# Mutating a minibinder against S-adenosylmethionine decarboxylase proenzyme

The target was S-adenosylmethionine decarboxylase proenzyme from Nitrososphaerota.

Target sequence: MRGGSRAGHPVSNSKGLGRHLIVELFGCDPGILSDPNLLDEILTEAALYSGATIVGRYREKFGGGGGVSAIVVIKESHISIHTWPELGYAALDIYTCGESVDPWKAYEFIVGKLEPANVGAFEIIRGLNVERYMRMSLQAQEEKIRGG

Starting binder sequence: GRYLADNDPTVIVVHRIYLPGDIKIVIENKLDVEPDDLDAVADKGVEFARDFLVGLKARYGLDELDVSDARVAAMKATKLKALRERRAKLEAQ

Predicted complex (target, then binder):
Amino acid sequence: MRGGSRAGHPVSNSKGLGRHLIVELFGCDPGILSDPNLLDEILTEAALYSGATIVGRYREKFGGGGGVSAIVVIKESHISIHTWPELGYAALDIYTCGESVDPWKAYEFIVGKLEPANVGAFEIIRGLNVERYMRMSLQAQEEKIRGG
Amino acid sequence: GRYLADNDPTVIVVHRIYLPGDIKIVIENKLDVEPDDLDAVADKGVEFARDFLVGLKARYGLDELDVSDARVAAMKATKLKALRERRAKLEAQ
């Protein structure tokens, strides 16, 4: 027998550590994009709708164009938005960990509230193959100690 | 001031694209078209998506992302078919 190694284990079954949505919102209402308290409320409700647990919140409106930065820190990671009211544009990112939290639910809520004309969004998986890279690092350190 | 229009229905077209490497793309377009003009919905519904996907492919080197005219025509045809099937279901009720 060629040993009990994991030669037959599918590597493609590796799960990542989190789901990360990068969202481009175009044609939003400048009034909504310039209101830090409203954006903070929208992100807070989106986090709750996604099943997340909120641990912190921050928002700030900047001078000049009136752009807002807002972030909701969740136990599962974060939701943040940065707005350009003068362009009707917002950059939104939603990072969630855990099986009970659905970042697309937060997406749906925020898009419904901001009513953009167009949205382009993509999801990537974060922390893919972390265990493999950890083992590669430990092996290199062990070789360094023994090989000197 | 903003005005509320009682007879201004909003049509939203959604495209979902899955690429190798666990990449998912979602594109949504709010259209100013009559909801039952299915050809207009399908035609207008791919305009932004095409431009967004072309730009995304060019900027991030997503070689597996197909943005050809044939792919765009397939996206339109898929949407039109789905719209026609939905209308047929509602009319049969």
């Amino acid at each position: 027998m060629r040993g009990g190694s994991r030669a037959g284990h599918p590597v493609s079954n590796s799960k990542g550590l989190g789901r990360h949505l990068i969202v481009e919102l175009f044609g939003c209402d400048p009034g909504i994009l310039s209101d830090p308290n409203l954006l903070d409320e929208i992100l807070t409700e989106a986090a709750l709708y996604s099943g997340a647990t909120i641990v912190g919140r921050y928002r700030e409106k900047f001078g000049g164009g009136g752009g807002v930065s807002a972030i909701v820190v969740i136990k599962e990671s974060h939701i943040s938005i940065h707005t350009w009211p003068e362009l009707g544009y917002a950059a939104l990112d939603i990072y969630t960990c855990g099986e009970s939290v659905d970042p697309w639910k937060a997406y749906e809520f925020i898009v419904g509230k901001l009513e953009p004309a167009n949205v382009g969004a993509f999801e990537i998986i974060r922390g893919l193959n972390v265990e493999r890279y950890m083992r590669m690092s430990l092996q290199a350190q062990e070789e360094k100690i023994r090989g000197g | 001031g903003r005005y509320l229009a009682d007879n201004d229905p909003t049509v939203i077209v959604v495209h979902r694209i899955y690429l190798p490497g666990d990449i998912k793309i979602v594109i949504e377009n709010k259209l100013d078209v009559e909801p039952d003009d299915l050809d207009a919905v399908a035609d207008k519904g791919v305009e932004f998506a095409r431009d967004f996907l072309v730009g995304l492919k060019a900027r991030y080197g997503l070689d597996e992302l197909d943005v050809s005219d044939a792919r765009v025509a397939a996206m339109k045809a898929t949407k039109l078919k789905a719209l026609r099937e939905r209308r047929a279901k509602l009319e049969a009720q």

All structures and binding outcomes here were computed predictions, and none was measured.

## 1. D22E and F48K

The binder's loop residue Asp22 touched target Ile125, while its helical Phe48 lay against target Phe26, Asn118 and Val119. This design's predicted binding was far weaker than that of the running best, the starting sequence. No reliable pose emerged. A charged lysine probably suited Phe48's largely nonpolar site poorly, though D22E may have contributed.

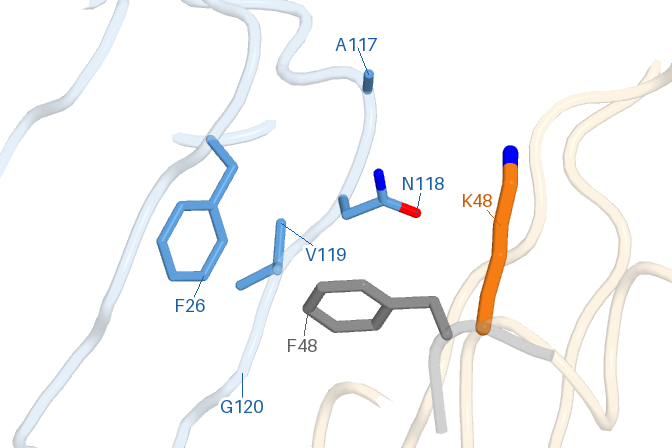
F48K overlaid on the earlier pose near target Phe26, Asn118 and Val119, with old side chains gray, new ones orange and target residues blue. These views use one predicted model apiece and draw its polar contacts as dashes; a bond that most other predictions lack is treated as absent in the text.

## 2. E28W and K30Y

On the binder's second strand, Glu28 hydrogen-bonded to target Tyr107 and paired backbones with Val119. Lys30 bonded to the target backbone at Glu115 and Ala117. Introducing these mutations sharply lowered predicted binding. The complex could not be modelled confidently; two bulky rings may have crowded the paired strands.

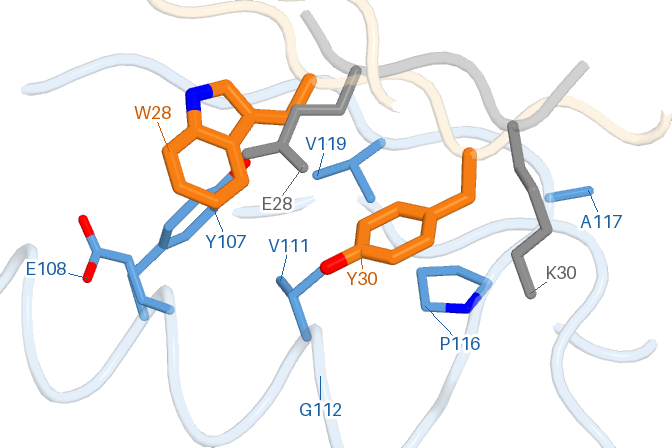
E28W and K30Y beside target Tyr107, Ala117 and Val119.

## 3. V26G and E28R

Binder Val26 rested on target Trp104 and paired backbones with Ala121, two positions from Glu28 and its bond to Tyr107. With both replaced, the predicted interaction was severely undermined. Docking was uncertain. Glycine offers no side chain and favors strands poorly, while arginine reverses the charge, so either could have been responsible.

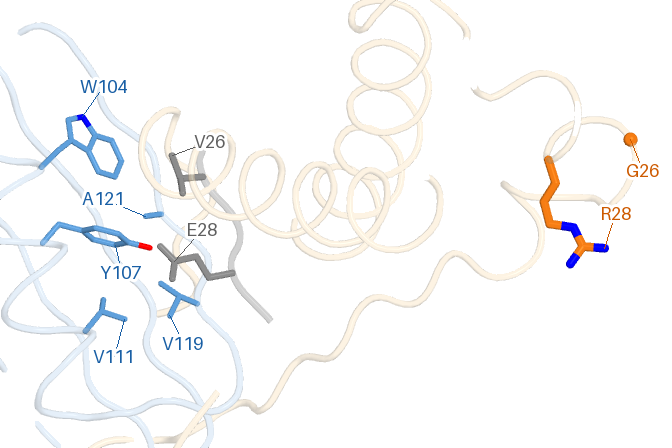
V26G and E28R overlaid on the earlier pose near target Trp104 and Tyr107.

## 4. K24S and E28T

Binder Lys24 lay against target Trp104 and paired backbones with Glu123; Glu28 reached target Tyr107. With the running best as the baseline, these mutations greatly lowered predicted affinity. No dependable pose was found. Both replacements were perhaps too short to reach the target's aromatic residues.

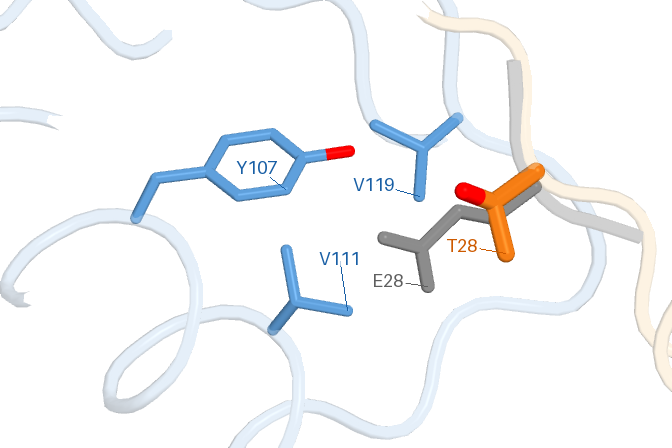
E28T near target Tyr107, Val111 and Val119.

## 5. K24H and E28V

The same binder positions, facing target Trp104 and Tyr107, received histidine and valine. The predicted interaction suffered badly, and the binder's placement was unresolved. Valine favors strands but cannot hydrogen-bond through its side chain, suggesting that strand preference was insufficient, although histidine's share remained unknown.

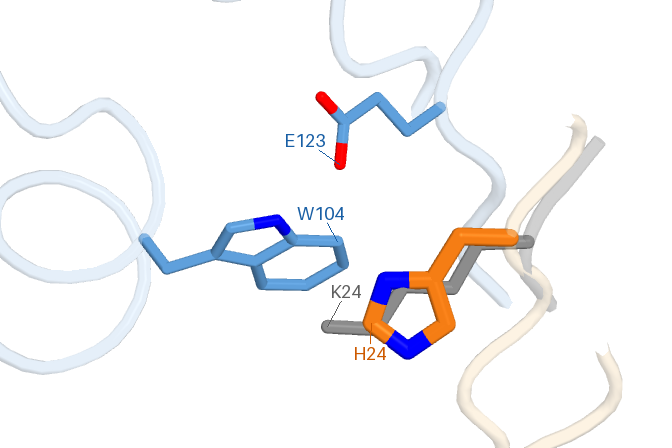
K24H near target Trp104 and Glu123.

## 6. D22K and I27W

Binder Asp22 contacted target Ile125, whereas the strand residue Ile27 only grazed target Val119. Predicted binding for this design was much weaker than for the running best. No trustworthy complex resulted. The original contacts explained little, but charge reversal or tryptophan's bulk could have unsettled the binder.

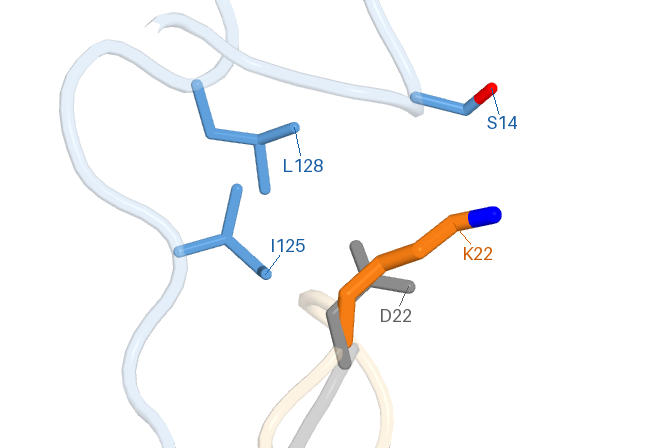
D22K near target Ser14, Ile125 and Leu128.

## 7. V26H and F48S

Binder Val26 and Phe48 made nonpolar contacts with target Trp104 and Phe26, respectively. Introducing two polar replacements steeply lowered predicted binding. The pose became unreliable, plausibly because strand and helix lost hydrophobic packing together.

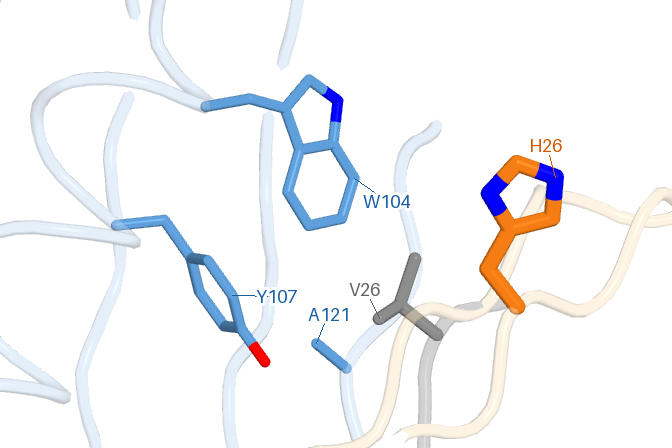
V26H overlaid on the earlier pose near target Trp104, Tyr107 and Ala121.

## 8. I27L and N29D

Binder Ile27 brushed target Val119, and Asn29 hydrogen-bonded to target Asn118. Under these mutations the predicted interaction was essentially undisturbed, and the running best was retained.

Asp29 kept the hydrogen bond, while Leu27 skimmed target Val119 and Gly120. Binder Ile25 gained packing against target Phe122, and binder Phe52 against target Phe26, without evident benefit. Preserving size and hydrogen bonding probably explained the tolerance.

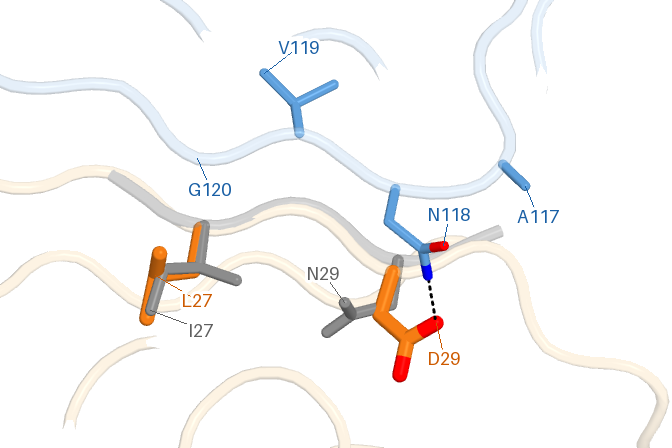
I27L and N29D beside target Asn118, Val119 and Gly120.

## 9. N29H and F52V

Binder Asn29 bonded to target Asn118, and the helical Phe52 covered target Glu24 and Gly120. Against the running best, the mutations lowered predicted affinity drastically. No convincing pose remained. Glycine leaves room for a ring that valine probably could not fill, though histidine may also have disrupted the bond.

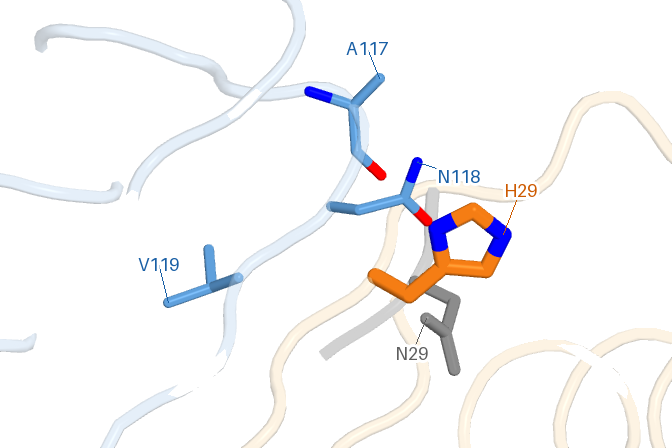
N29H overlaid on the earlier pose near target Ala117, Asn118 and Val119.

## 10. I25F and F48N

The binder's strand residue Ile25 made marginal contact with target Ala121 and Phe122, while Phe48 packed against target Phe26, Asn118 and Val119. The predicted interaction suffered heavily, leaving no credible pose. As with lysine and serine, a polar residue at 48 likely sacrificed packing, though each came with another mutation.

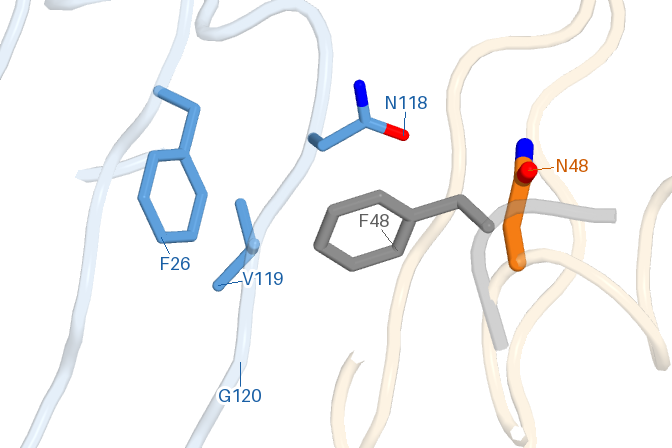
F48N near target Phe26, Asn118 and Val119.

## 11. E28W and N29L

Binder Glu28 and Asn29 hydrogen-bonded to target Tyr107 and Asn118, respectively. This design's predicted binding was far weaker than the running best's. Its docking was indeterminate. Hydrophobic bulk apparently could not substitute for these polar contacts.

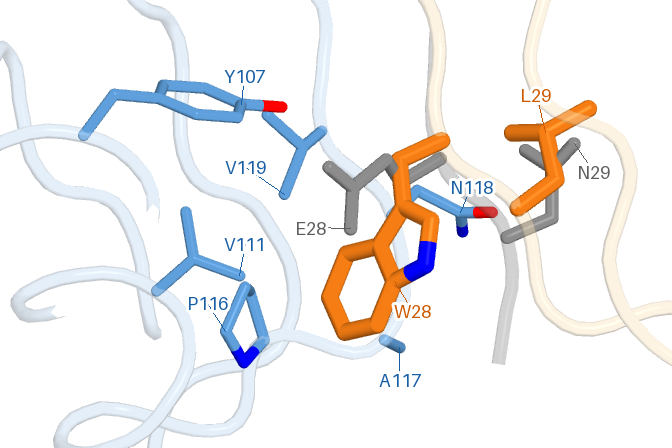
E28W and N29L near target Tyr107, Asn118 and Val119.

## 12. V26T and F52Y

Binder Val26 touched target Trp104, and Phe52 lay over target Glu24 and Gly120. Introducing a hydroxyl at each position greatly lowered predicted binding. Despite the similar shapes, no reliable pose appeared. Burying an unpartnered hydroxyl at either site may have been costly.

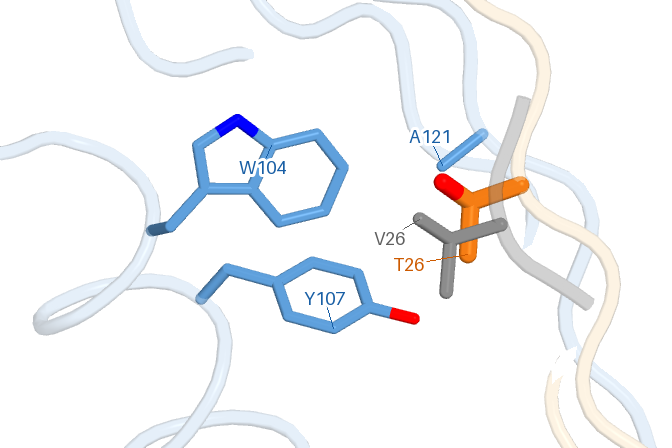
V26T near target Trp104, Tyr107 and Ala121.

## 13. K30R and K44A

Binder Lys30 bonded to the target backbone at Glu115 and Ala117, while the helical Lys44 had no persistent target contact. With these mutations the predicted interaction was strongly reinforced, and the design became the running best.

Arg30 kept its pairing and packing with Ala117, and exchanged the bond to Glu115's backbone for packing and a salt bridge with that residue. Ala44 made no lasting contact. Arginine's broad, charged tip may have helped, but so may alanine's preference for helices.

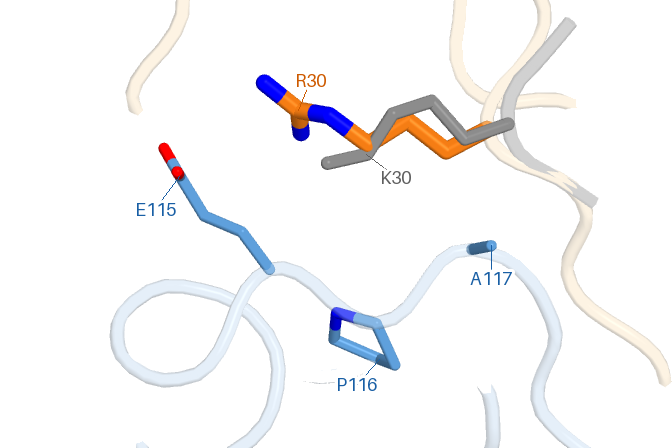
K30R beside target Glu115, Pro116 and Ala117.

## 14. L38F and R59Q

Neither Leu38 nor Arg59, both in the binder's first helix, steadily touched the target. With design 13 as the baseline, the mutations clearly raised predicted affinity and were carried forward.

Neither new residue made steady contact either. However, binder Phe52 gained packing against target Ala121, and binder Tyr60 against target Phe122, suggesting that the helix had settled differently. Arg30 lost its packing and salt bridge with target Glu115, so that bridge was apparently dispensable.

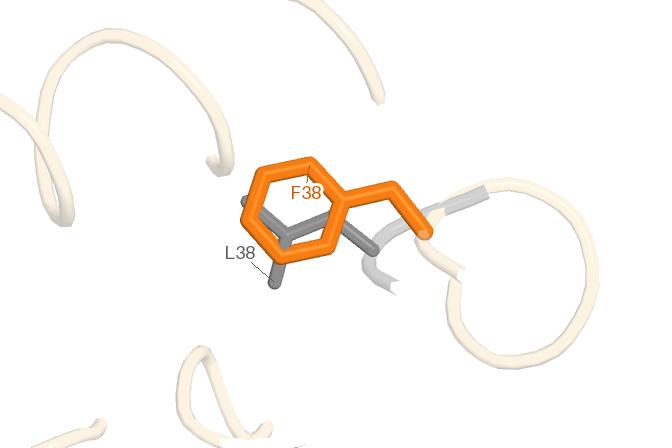
L38F, with no target residue close enough to be drawn.

## 15. Y60F and L62M

The binder's helical Tyr60 and loop residue Leu62 both packed against target Phe122. The predicted interaction suffered greatly, and the running best was retained.

Phe60 still touched Phe122, but Met62 lost steady contact. Renewed packing of binder Arg30 against target Glu115, and binder Phe52 against target Glu24, did not compensate. Leucine's branched shape may have fitted better, although tyrosine's hydroxyl could also have mattered.

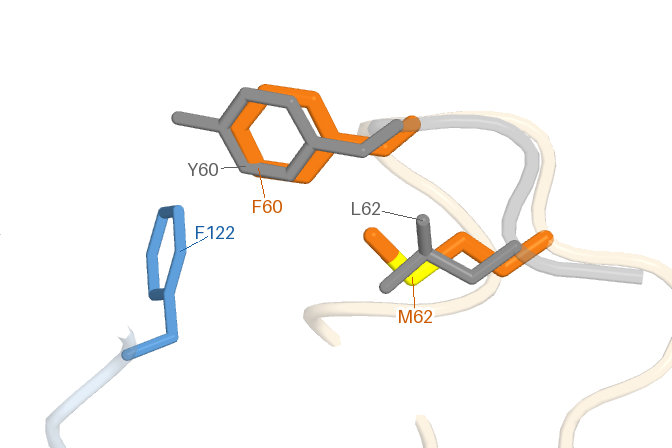
Y60F and L62M beside target Phe122.

## The resulting binder

Design 14 was the best overall, carrying K30R, L38F, K44A and R59Q. Its interface was modelled confidently, and its predicted binding far exceeded that of the start.

Final binder sequence: GRYLADNDPTVIVVHRIYLPGDIKIVIENRLDVEPDDFDAVADAGVEFARDFLVGLKAQYGLDELDVSDARVAAMKATKLKALRERRAKLEAQ

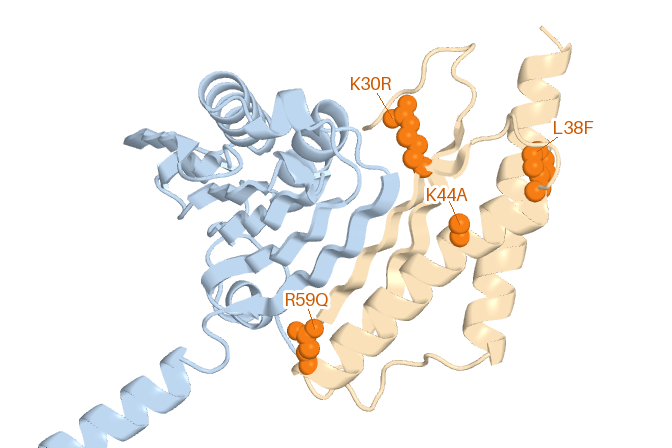
The final complex, with the target pale blue, the binder pale orange and side chains differing from the start as orange spheres.

## What the target wanted

Because mutations came in pairs, individual preferences remained inferences. The predictions favored a binder strand pairing through positions 24, 26, 28 and 30 with target Glu123, Ala121, Val119 and Ala117. Along it, they favored long Lys24 and nonpolar Val26 against target Trp104, Glu28 bonding to Tyr107, asparagine or aspartate at 29 for Asn118, and arginine at 30.

Beside the strand, they favored hydrophobic cover: binder Phe48 against target Phe26 and Val119, Phe52 over Gly120 and Ala121, and Leu56, Tyr60 and Leu62 around Phe122. They disfavored designs with polar replacements at 26 or 48, a smaller or hydroxylated residue at 52, or any tested substitute for Glu28. Both predicted gains preserved these residues and included changes to helix positions outside the contact surface.